Biochemist: The target is the immunity protein Imm1 from Micromonosporaceae, or possibly one domain of it, and the binder is a 64-residue minibinder.

Target sequence: MSYIVSWDGPSAEEPDRGNEVPVSTAQELDLVLDRVNAQAAAENLPYAVQIHQPGRHGAIMIGIGHPERSFVDWLDRSQPHGSGNRYATDPDLPPVSEAIAFDFYGDWTEMPPERTRISPERAREAAREYLHTGQQPSLAWVAG

Starting binder: RRRKEHMIIRDKDGDEWAILHTTDVVEDGETKPIYLALVIKNASGEPEVIIITAEDFKNDFEVL

The two are predicted to dock like this:
């Protein structure tokens, strides 16, 4: 089963488009996310990364590149106007004092501190779970 | 703050959205676009990212 990992950044073939990289295994996913993390370090700006299955309605979006914080959004592509969207929160991780900006396909957006109450490690675990199951990961979800 | 130029659309409530990325979905044997959109103008000022189907894009949004 193949998934596409996408985020903003130069590509050799279309430098004005974001990256789209197919992955089929957790190991391939982790290699791509390591690449995004390296790009984030080089740009000093973390990225929003979308992971989806071609032709399917669900997608996960995660923050990659900040050393301490991430976000995890479940995007329900079958529901109108984002009504099925959820964001994950870790009740043991307090909100940060200052909002963290992420690159959303070239749009630099500050995420509210409540939305970044999840660690990079937990976000990557959620992405691997999505790849293994094809379904929304097991996290504490908030409508959003 | 935007680094890249995106297509901007407006919904029926007057909110404005930047189309960040387009992917595909297969429905009834037909490939259709799915749009990832970020709100850039809304009453709350809070960021929101949504998915817009091809049907909703056509029916519920105006390209600016």
């Amino acid at each position: 089963m193949s998934y596409i990992v996408s985020w903003d950044g130069p590509s050799a073939e279309e430098p004005d488009r974001g990256n789209e990289v197919p992955v089929s295994t957790a190991q391939e996913l982790d290699l791509v996310l390591d690449r995004v993390n390296a790009q984030a370090a080089a740009e000093n700006l973390p990225y929003a990364v979308q992971i989806h299955q071609p032709g399917r309605h669900g997608a996960i979006m995660i923050g990659i590149g900040h050393p301490e914080r991430s976000f995890v959004d479940w995007l329900d592509r079958s529901q109108p106007h984002g009504s099925g969207n959820r964001y994950a929160t870790d009740p043991d991780l307090p909100p940060v004092s200052e909002a963290i900006a992420f690159d959303f396909y070239g749009d630099w957006t500050e995420m509210p501190p409540e939305r970044t109450r999840i660690s990079p490690e937990r976000a990557r675990e959620a992405a691997r779970e999505y790849l293994h199951t094809g379904q929304q990961p097991s996290l504490a979800w908030v409508a959003g | 703050r935007r680094r890249k130029e995106h297509m901007i659309i407006r919904d029926k409530d007057g909110d404005e959205w930047a189309i960040l990325h387009t992917t595909d979905v297969v429905e009834d044997g037909e490939t259709k676009p799915i749009y990832l959109a970020l709100v850039i103008k809304n009453a709350s000022g809070e960021p929101e990212v949504i998915i817009i189907t091809a049907e909703d894009f056509k029916n519920d949004f105006e390209v600016l």

What is the site like?

Structural biologist: It is mostly strands and loops, mixing greasy target residues such as Met61, Leu75 and Phe104 with polar ones such as Glu20 and Arg77. All structures and outcomes here are computed predictions, not laboratory measurements.

Biochemist: Each round alters the baseline, the best binder so far. Thr22, in the binder's second strand, only grazes target Glu20. Thr22Ile is predicted to impair recognition of the target. True?

Structural biologist: Not true; predicted recognition improves. Ile22 lies against target Asp16 and Arg17, and its backbone hydrogen-bonds to both. The larger nonpolar side chain may help seat the strand against that loop. Thr22Ile joins the baseline.

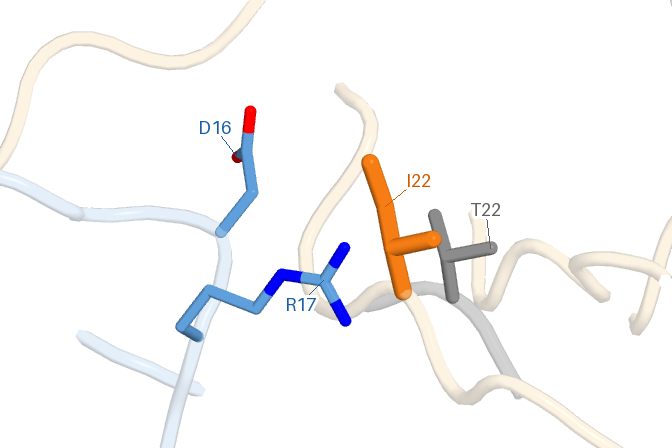
Thr22Ile, with the old side chain in gray, the new one in orange, and target Asp16 and Arg17 in blue. The close-ups each come from a single predicted structure, whose polar contacts are dashed; some don't hold up in repeat predictions, and the text doesn't count them.

Biochemist: Next door, binder His21 touches target Ser6, Arg17 and Tyr105 and hydrogen-bonds to Glu20. Does His21Tyr reduce predicted binding?

Structural biologist: Yes, it reduces it, so histidine stays. Tyrosine keeps the Glu20 bond but loses Arg17, and binder Ile22 loses its packing against target Asp16 and Arg17. The bigger ring probably displaces its neighbour.

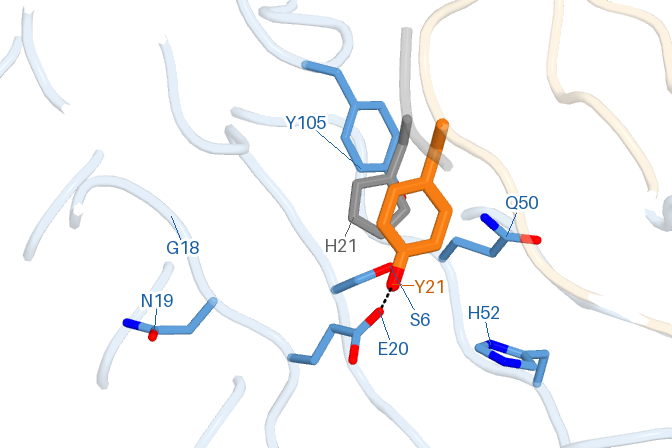
His21Tyr among target Ser6, Glu20 and Tyr105.

Biochemist: Arg1, in the binder's opening loop, rests on target Trp108 and pairs with its backbone. Is it true that Arg1Trp would leave modelled binding unaffected?

Structural biologist: No, modelled binding drops, and the baseline stands. Trp1 makes the same contacts, so the cause is unclear, though binder Lys4 and Ile22 each lose a hydrogen bond to the target.

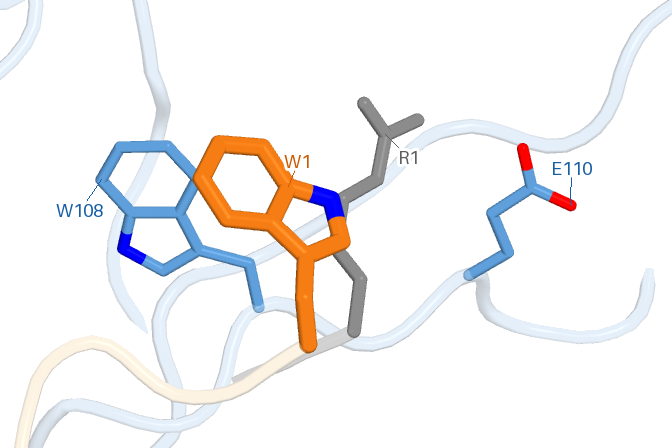
Arg1Trp beside target Trp108 and Glu110.

Biochemist: Val49, in the binder's fourth strand, sits against target Phe104, with its backbone bonded to Asn85. Suppose I say Val49Met would impair predicted recognition. True?

Structural biologist: True, and the predicted loss is large, so valine stays. Methionine keeps those contacts and reaches target Met61, but binder Thr23 loses its bond to target Glu20. The longer chain may shift how the binder sits.

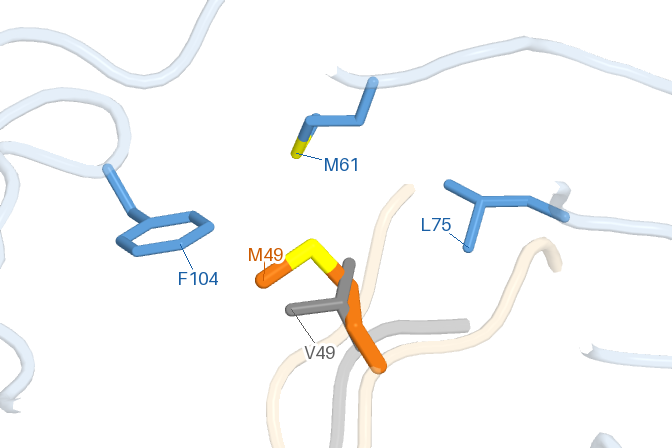
Val49Met with target Met61, Leu75 and Phe104.

Biochemist: Back to binder His21, lodged among target Ser6, Arg17, Glu20 and Tyr105. Does His21Gln reduce computed binding?

Structural biologist: Yes, sharply, and the substitution is dropped. Glutamine hydrogen-bonds to target Ser6, Glu20 and Gln50, yet its packing is reduced to Tyr105. Extra polar bonds apparently cannot replace the fit of the ring.

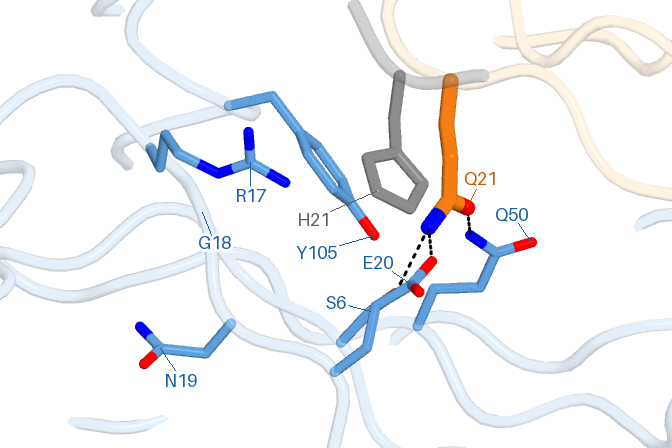
His21Gln among target Ser6, Glu20, Gln50 and Tyr105.

Biochemist: Ile51, in the binder's fourth strand, nestles against target Leu75 and Arg77. Would Ile51Phe leave predicted binding unaffected?

Structural biologist: No, predicted binding falls steeply, so isoleucine remains. Phenylalanine keeps both partners and adds target Ala59, while binder Lys4 and Thr23 lose hydrogen bonds elsewhere. The rigid ring may be too bulky for this spot.

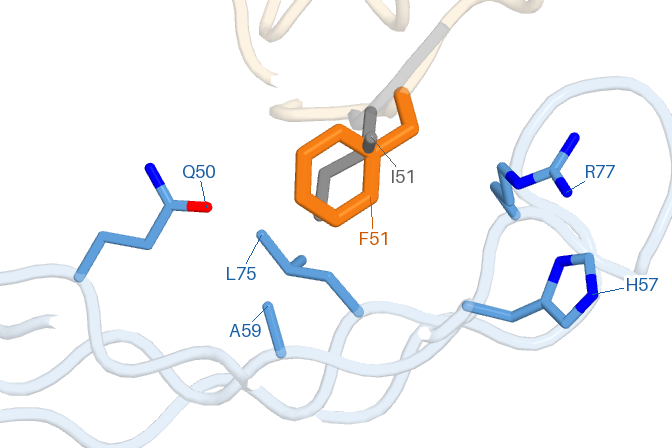
Ile51Phe with target Ala59, Leu75 and Arg77.

Biochemist: Lys4, in the binder's opening loop, forms a salt bridge with target Asp8 and bonds to the backbones of Gly9 and Gly106. Lys4Ala would impair modelled recognition: true?

Structural biologist: Not true; modelled recognition stays about steady, and the baseline keeps lysine. Alanine only brushes target Pro15, Tyr105 and Gly106. Perhaps lysine's polar contacts gain little over interacting with water.

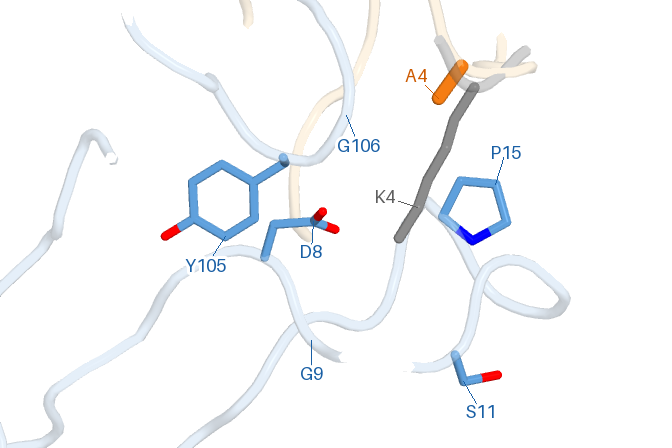
Lys4Ala near target Asp8, Gly9, Pro15 and Gly106.

Biochemist: Binder Arg1 still leans on target Trp108 and bonds to its backbone. Does Arg1Lys reduce predicted binding?

Structural biologist: No, it increases it, and Lys1 enters the baseline. Lysine keeps the same charge and the same contacts, so the contacts do not explain the gain.

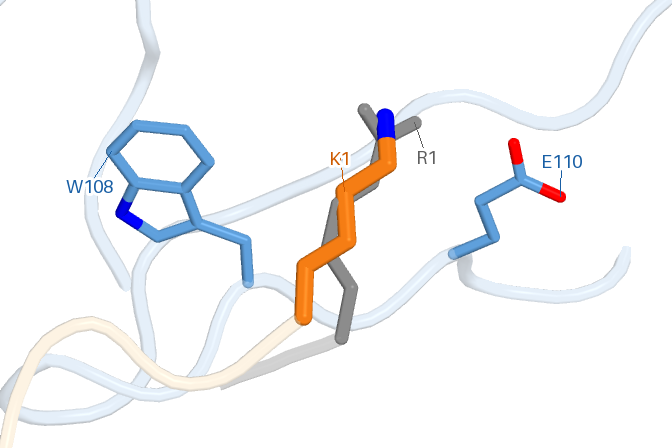
Arg1Lys beside target Trp108 and Glu110.

Biochemist: Ile34, in the binder's third strand, touches target Arg77. Is it true that Ile34Trp would leave computed binding unchanged?

Structural biologist: No, computed binding drops a long way, so Ile34 stays. Tryptophan adds target Gly55 and Arg56 to the Arg77 contact, but binder His21 and Ile22 lose their bonds to target Gly18 and Asp16. Accommodating the large ring may pull the second strand out of position.

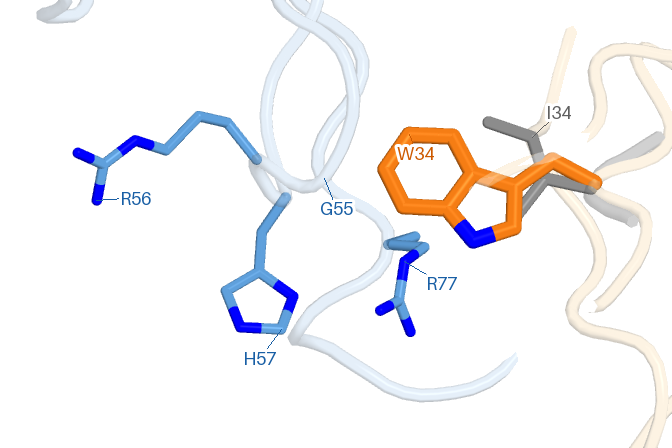
Ile34Trp with target Gly55, Arg56 and Arg77.

Biochemist: Asp24, in the binder's second strand, makes a salt bridge with target Arg17. Say Asp24Tyr impairs predicted recognition. Is that true?

Structural biologist: True, predicted recognition is badly impaired, and aspartate is retained. Tyr24 gains a backbone bond to target Gly55, but the salt bridge goes, as does binder His21's hold on target Gly18. The charge pair probably helps anchor that target loop.

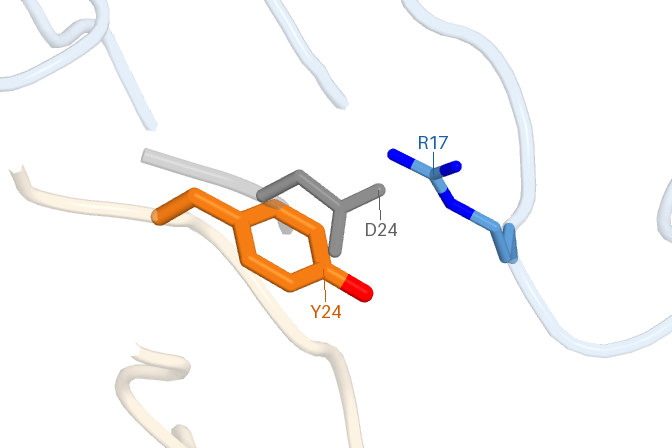
Asp24Tyr beside target Arg17.

Biochemist: This round returns to binder Ile51, against target Leu75 and Arg77. Does Ile51Val reduce modelled binding?

Structural biologist: Yes, greatly, so the baseline is unchanged. Valine touches the same partners with one carbon fewer. Taken with phenylalanine, that suggests a space closely matched to isoleucine's size and shape.

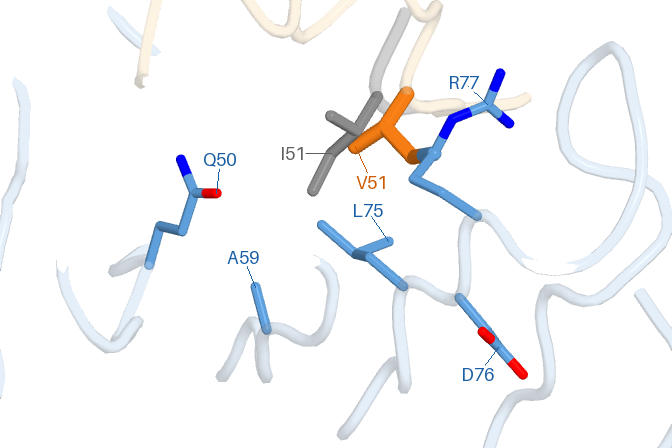
Ile51Val with target Ala59, Leu75 and Arg77.

Biochemist: Thr23, in the binder's second strand, hydrogen-bonds to target Glu20 and contacts His52. Would Thr23Ser leave predicted binding unaffected?

Structural biologist: No, predicted binding rises, and Ser23 is carried forward. Serine keeps the Glu20 bond and gives up the His52 contact. The hydroxyl seems to be the useful part, while threonine's methyl may crowd the site.

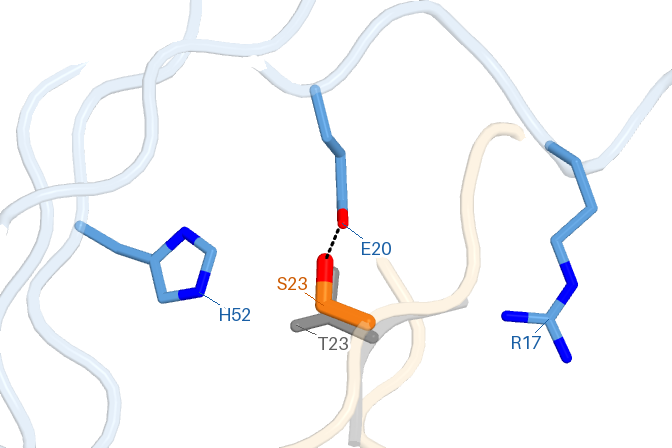
Thr23Ser among target Arg17, Glu20 and His52.

Biochemist: Arg3, in the binder's opening loop, lies on target Trp108 and pairs with the backbone of Gly106. Arg3Val would impair computed recognition. True?

Structural biologist: True, computed recognition suffers heavily, so arginine stays. Valine preserves both contacts and also nestles against Gly106, leaving no obvious local explanation. Charge may matter: Arg3 forms salt bridges with target Asp8 and Asp103 in the starting design, though not in this baseline.

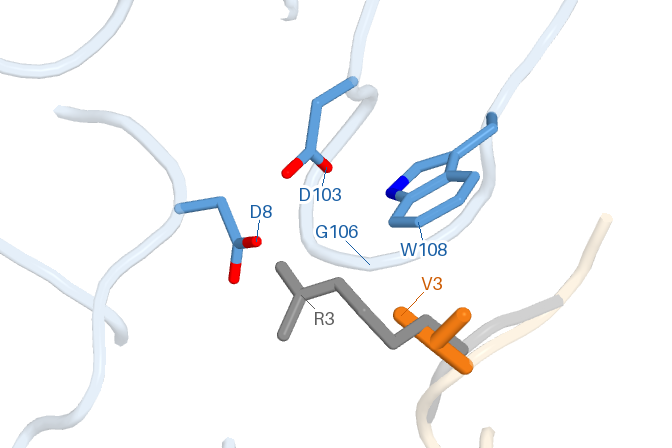
Arg3Val with target Asp8, Asp103, Gly106 and Trp108.

Biochemist: Phe61, in a loop near the binder's C-terminus, rests against target His81. Does Phe61Gln reduce predicted binding?

Structural biologist: Yes, by a wide margin, and it is set aside. Glutamine finds no lasting contact with the target. A flexible polar chain is probably a poor substitute for a broad nonpolar face against His81.

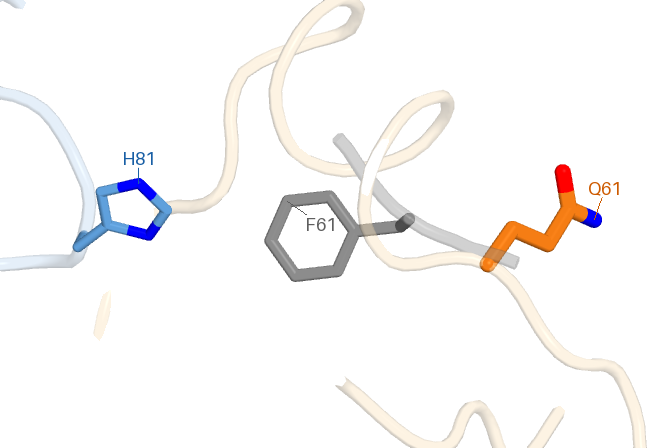
Phe61Gln near target His81.

Biochemist: Phe61His puts a different ring at that binder position, opposite target His81. Is it true that modelled binding would be unaffected?

Structural biologist: No, modelled binding again falls sharply, so Phe61 remains. His61 has no stable partner, and binder Asp60 also lets go of target His81. Aromaticity alone seems insufficient; phenylalanine's size and greasiness probably count.

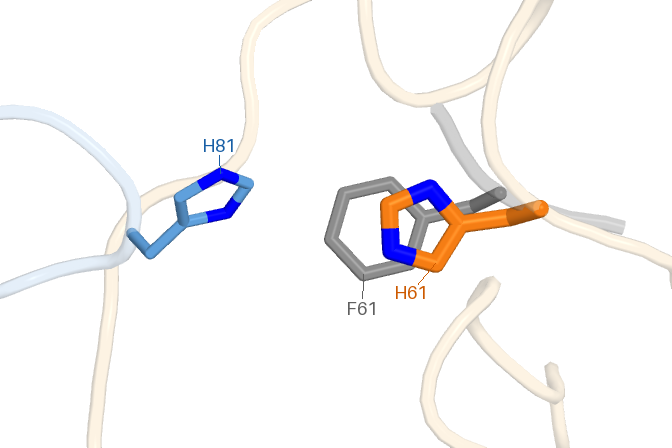
Phe61His near target His81.

Biochemist: Binder His21 now hydrogen-bonds to target Gly18 and Glu20 while touching Ser6, Arg17 and Tyr105. His21Met would impair predicted recognition: true?

Structural biologist: True, predicted recognition is impaired, and histidine is kept. Methionine touches target Ser6, Glu20 and Tyr105 but makes neither hydrogen bond. With tyrosine and glutamine, this suggests the position needs both a compact ring and hydrogen bonding.

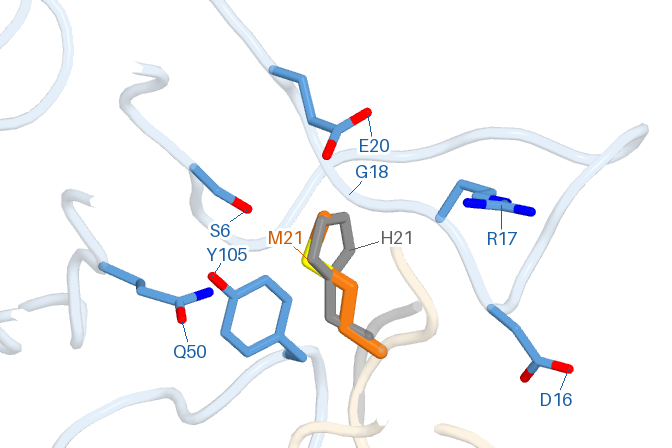
His21Met among target Ser6, Gly18, Glu20 and Tyr105.

Biochemist: In the binder's second strand, Leu20 lies against target Phe104 and Tyr105, while Val26 skims Pro54 and Gly55. Does Leu20Ile/Val26Tyr reduce computed binding?

Structural biologist: No, it increases it, and both join the baseline. Ile20 keeps the same aromatic partners, and Tyr26 only grazes Gly55. Binder Leu36 gains contact with target Gln50, and binder Pro47 with target Met111. The binder may settle more snugly, but neither substitution can be credited alone.

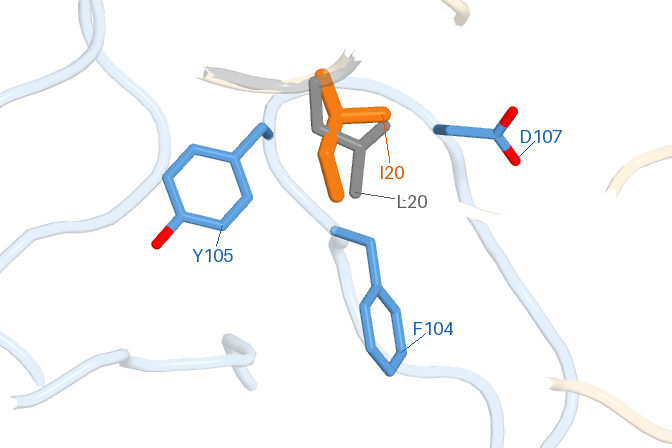
Leu20Ile with target Phe104, Tyr105 and Asp107.

Biochemist: Which design comes out best overall?

Structural biologist: The one carrying Arg1Lys/Leu20Ile/Thr22Ile/Thr23Ser/Val26Tyr. Its predicted binding is far better than the starting design's, and its interface is modelled with confidence.

Final binder: KRRKEHMIIRDKDGDEWAIIHISDVYEDGETKPIYLALVIKNASGEPEVIIITAEDFKNDFEVL

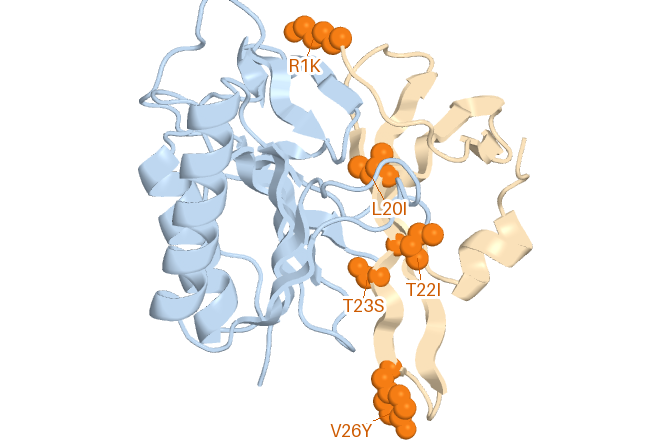
The whole final complex, with the target in pale blue, the binder in pale orange and the side chains that differ from the start as orange spheres.

Biochemist: So what does this target want from a binder?

Structural biologist: The predictions favor a second strand fitted closely to the target stretch from Asp16 to Glu20. On the binder, that means histidine at 21, nonpolar isoleucine at 22, a small hydroxyl at 23 and aspartate at 24 facing target Arg17.

They also favor closely sized hydrophobic residues: binder Val49 against target Phe104, Ile51 against target Leu75, Ile34 against target Arg77 and Phe61 against target His81. Binder Ile20 and Tyr26 are supported only as a pair. In the binder's opening loop, lysine is preferred at 1 and arginine at 3, while position 4 tolerates alanine.

They disfavor extra bulk at binder positions 34, 49 and 51, trimming Ile51, replacing His21 and making position 61 polar. Be wary of any new contact that loosens the hold on the target loop around Arg17.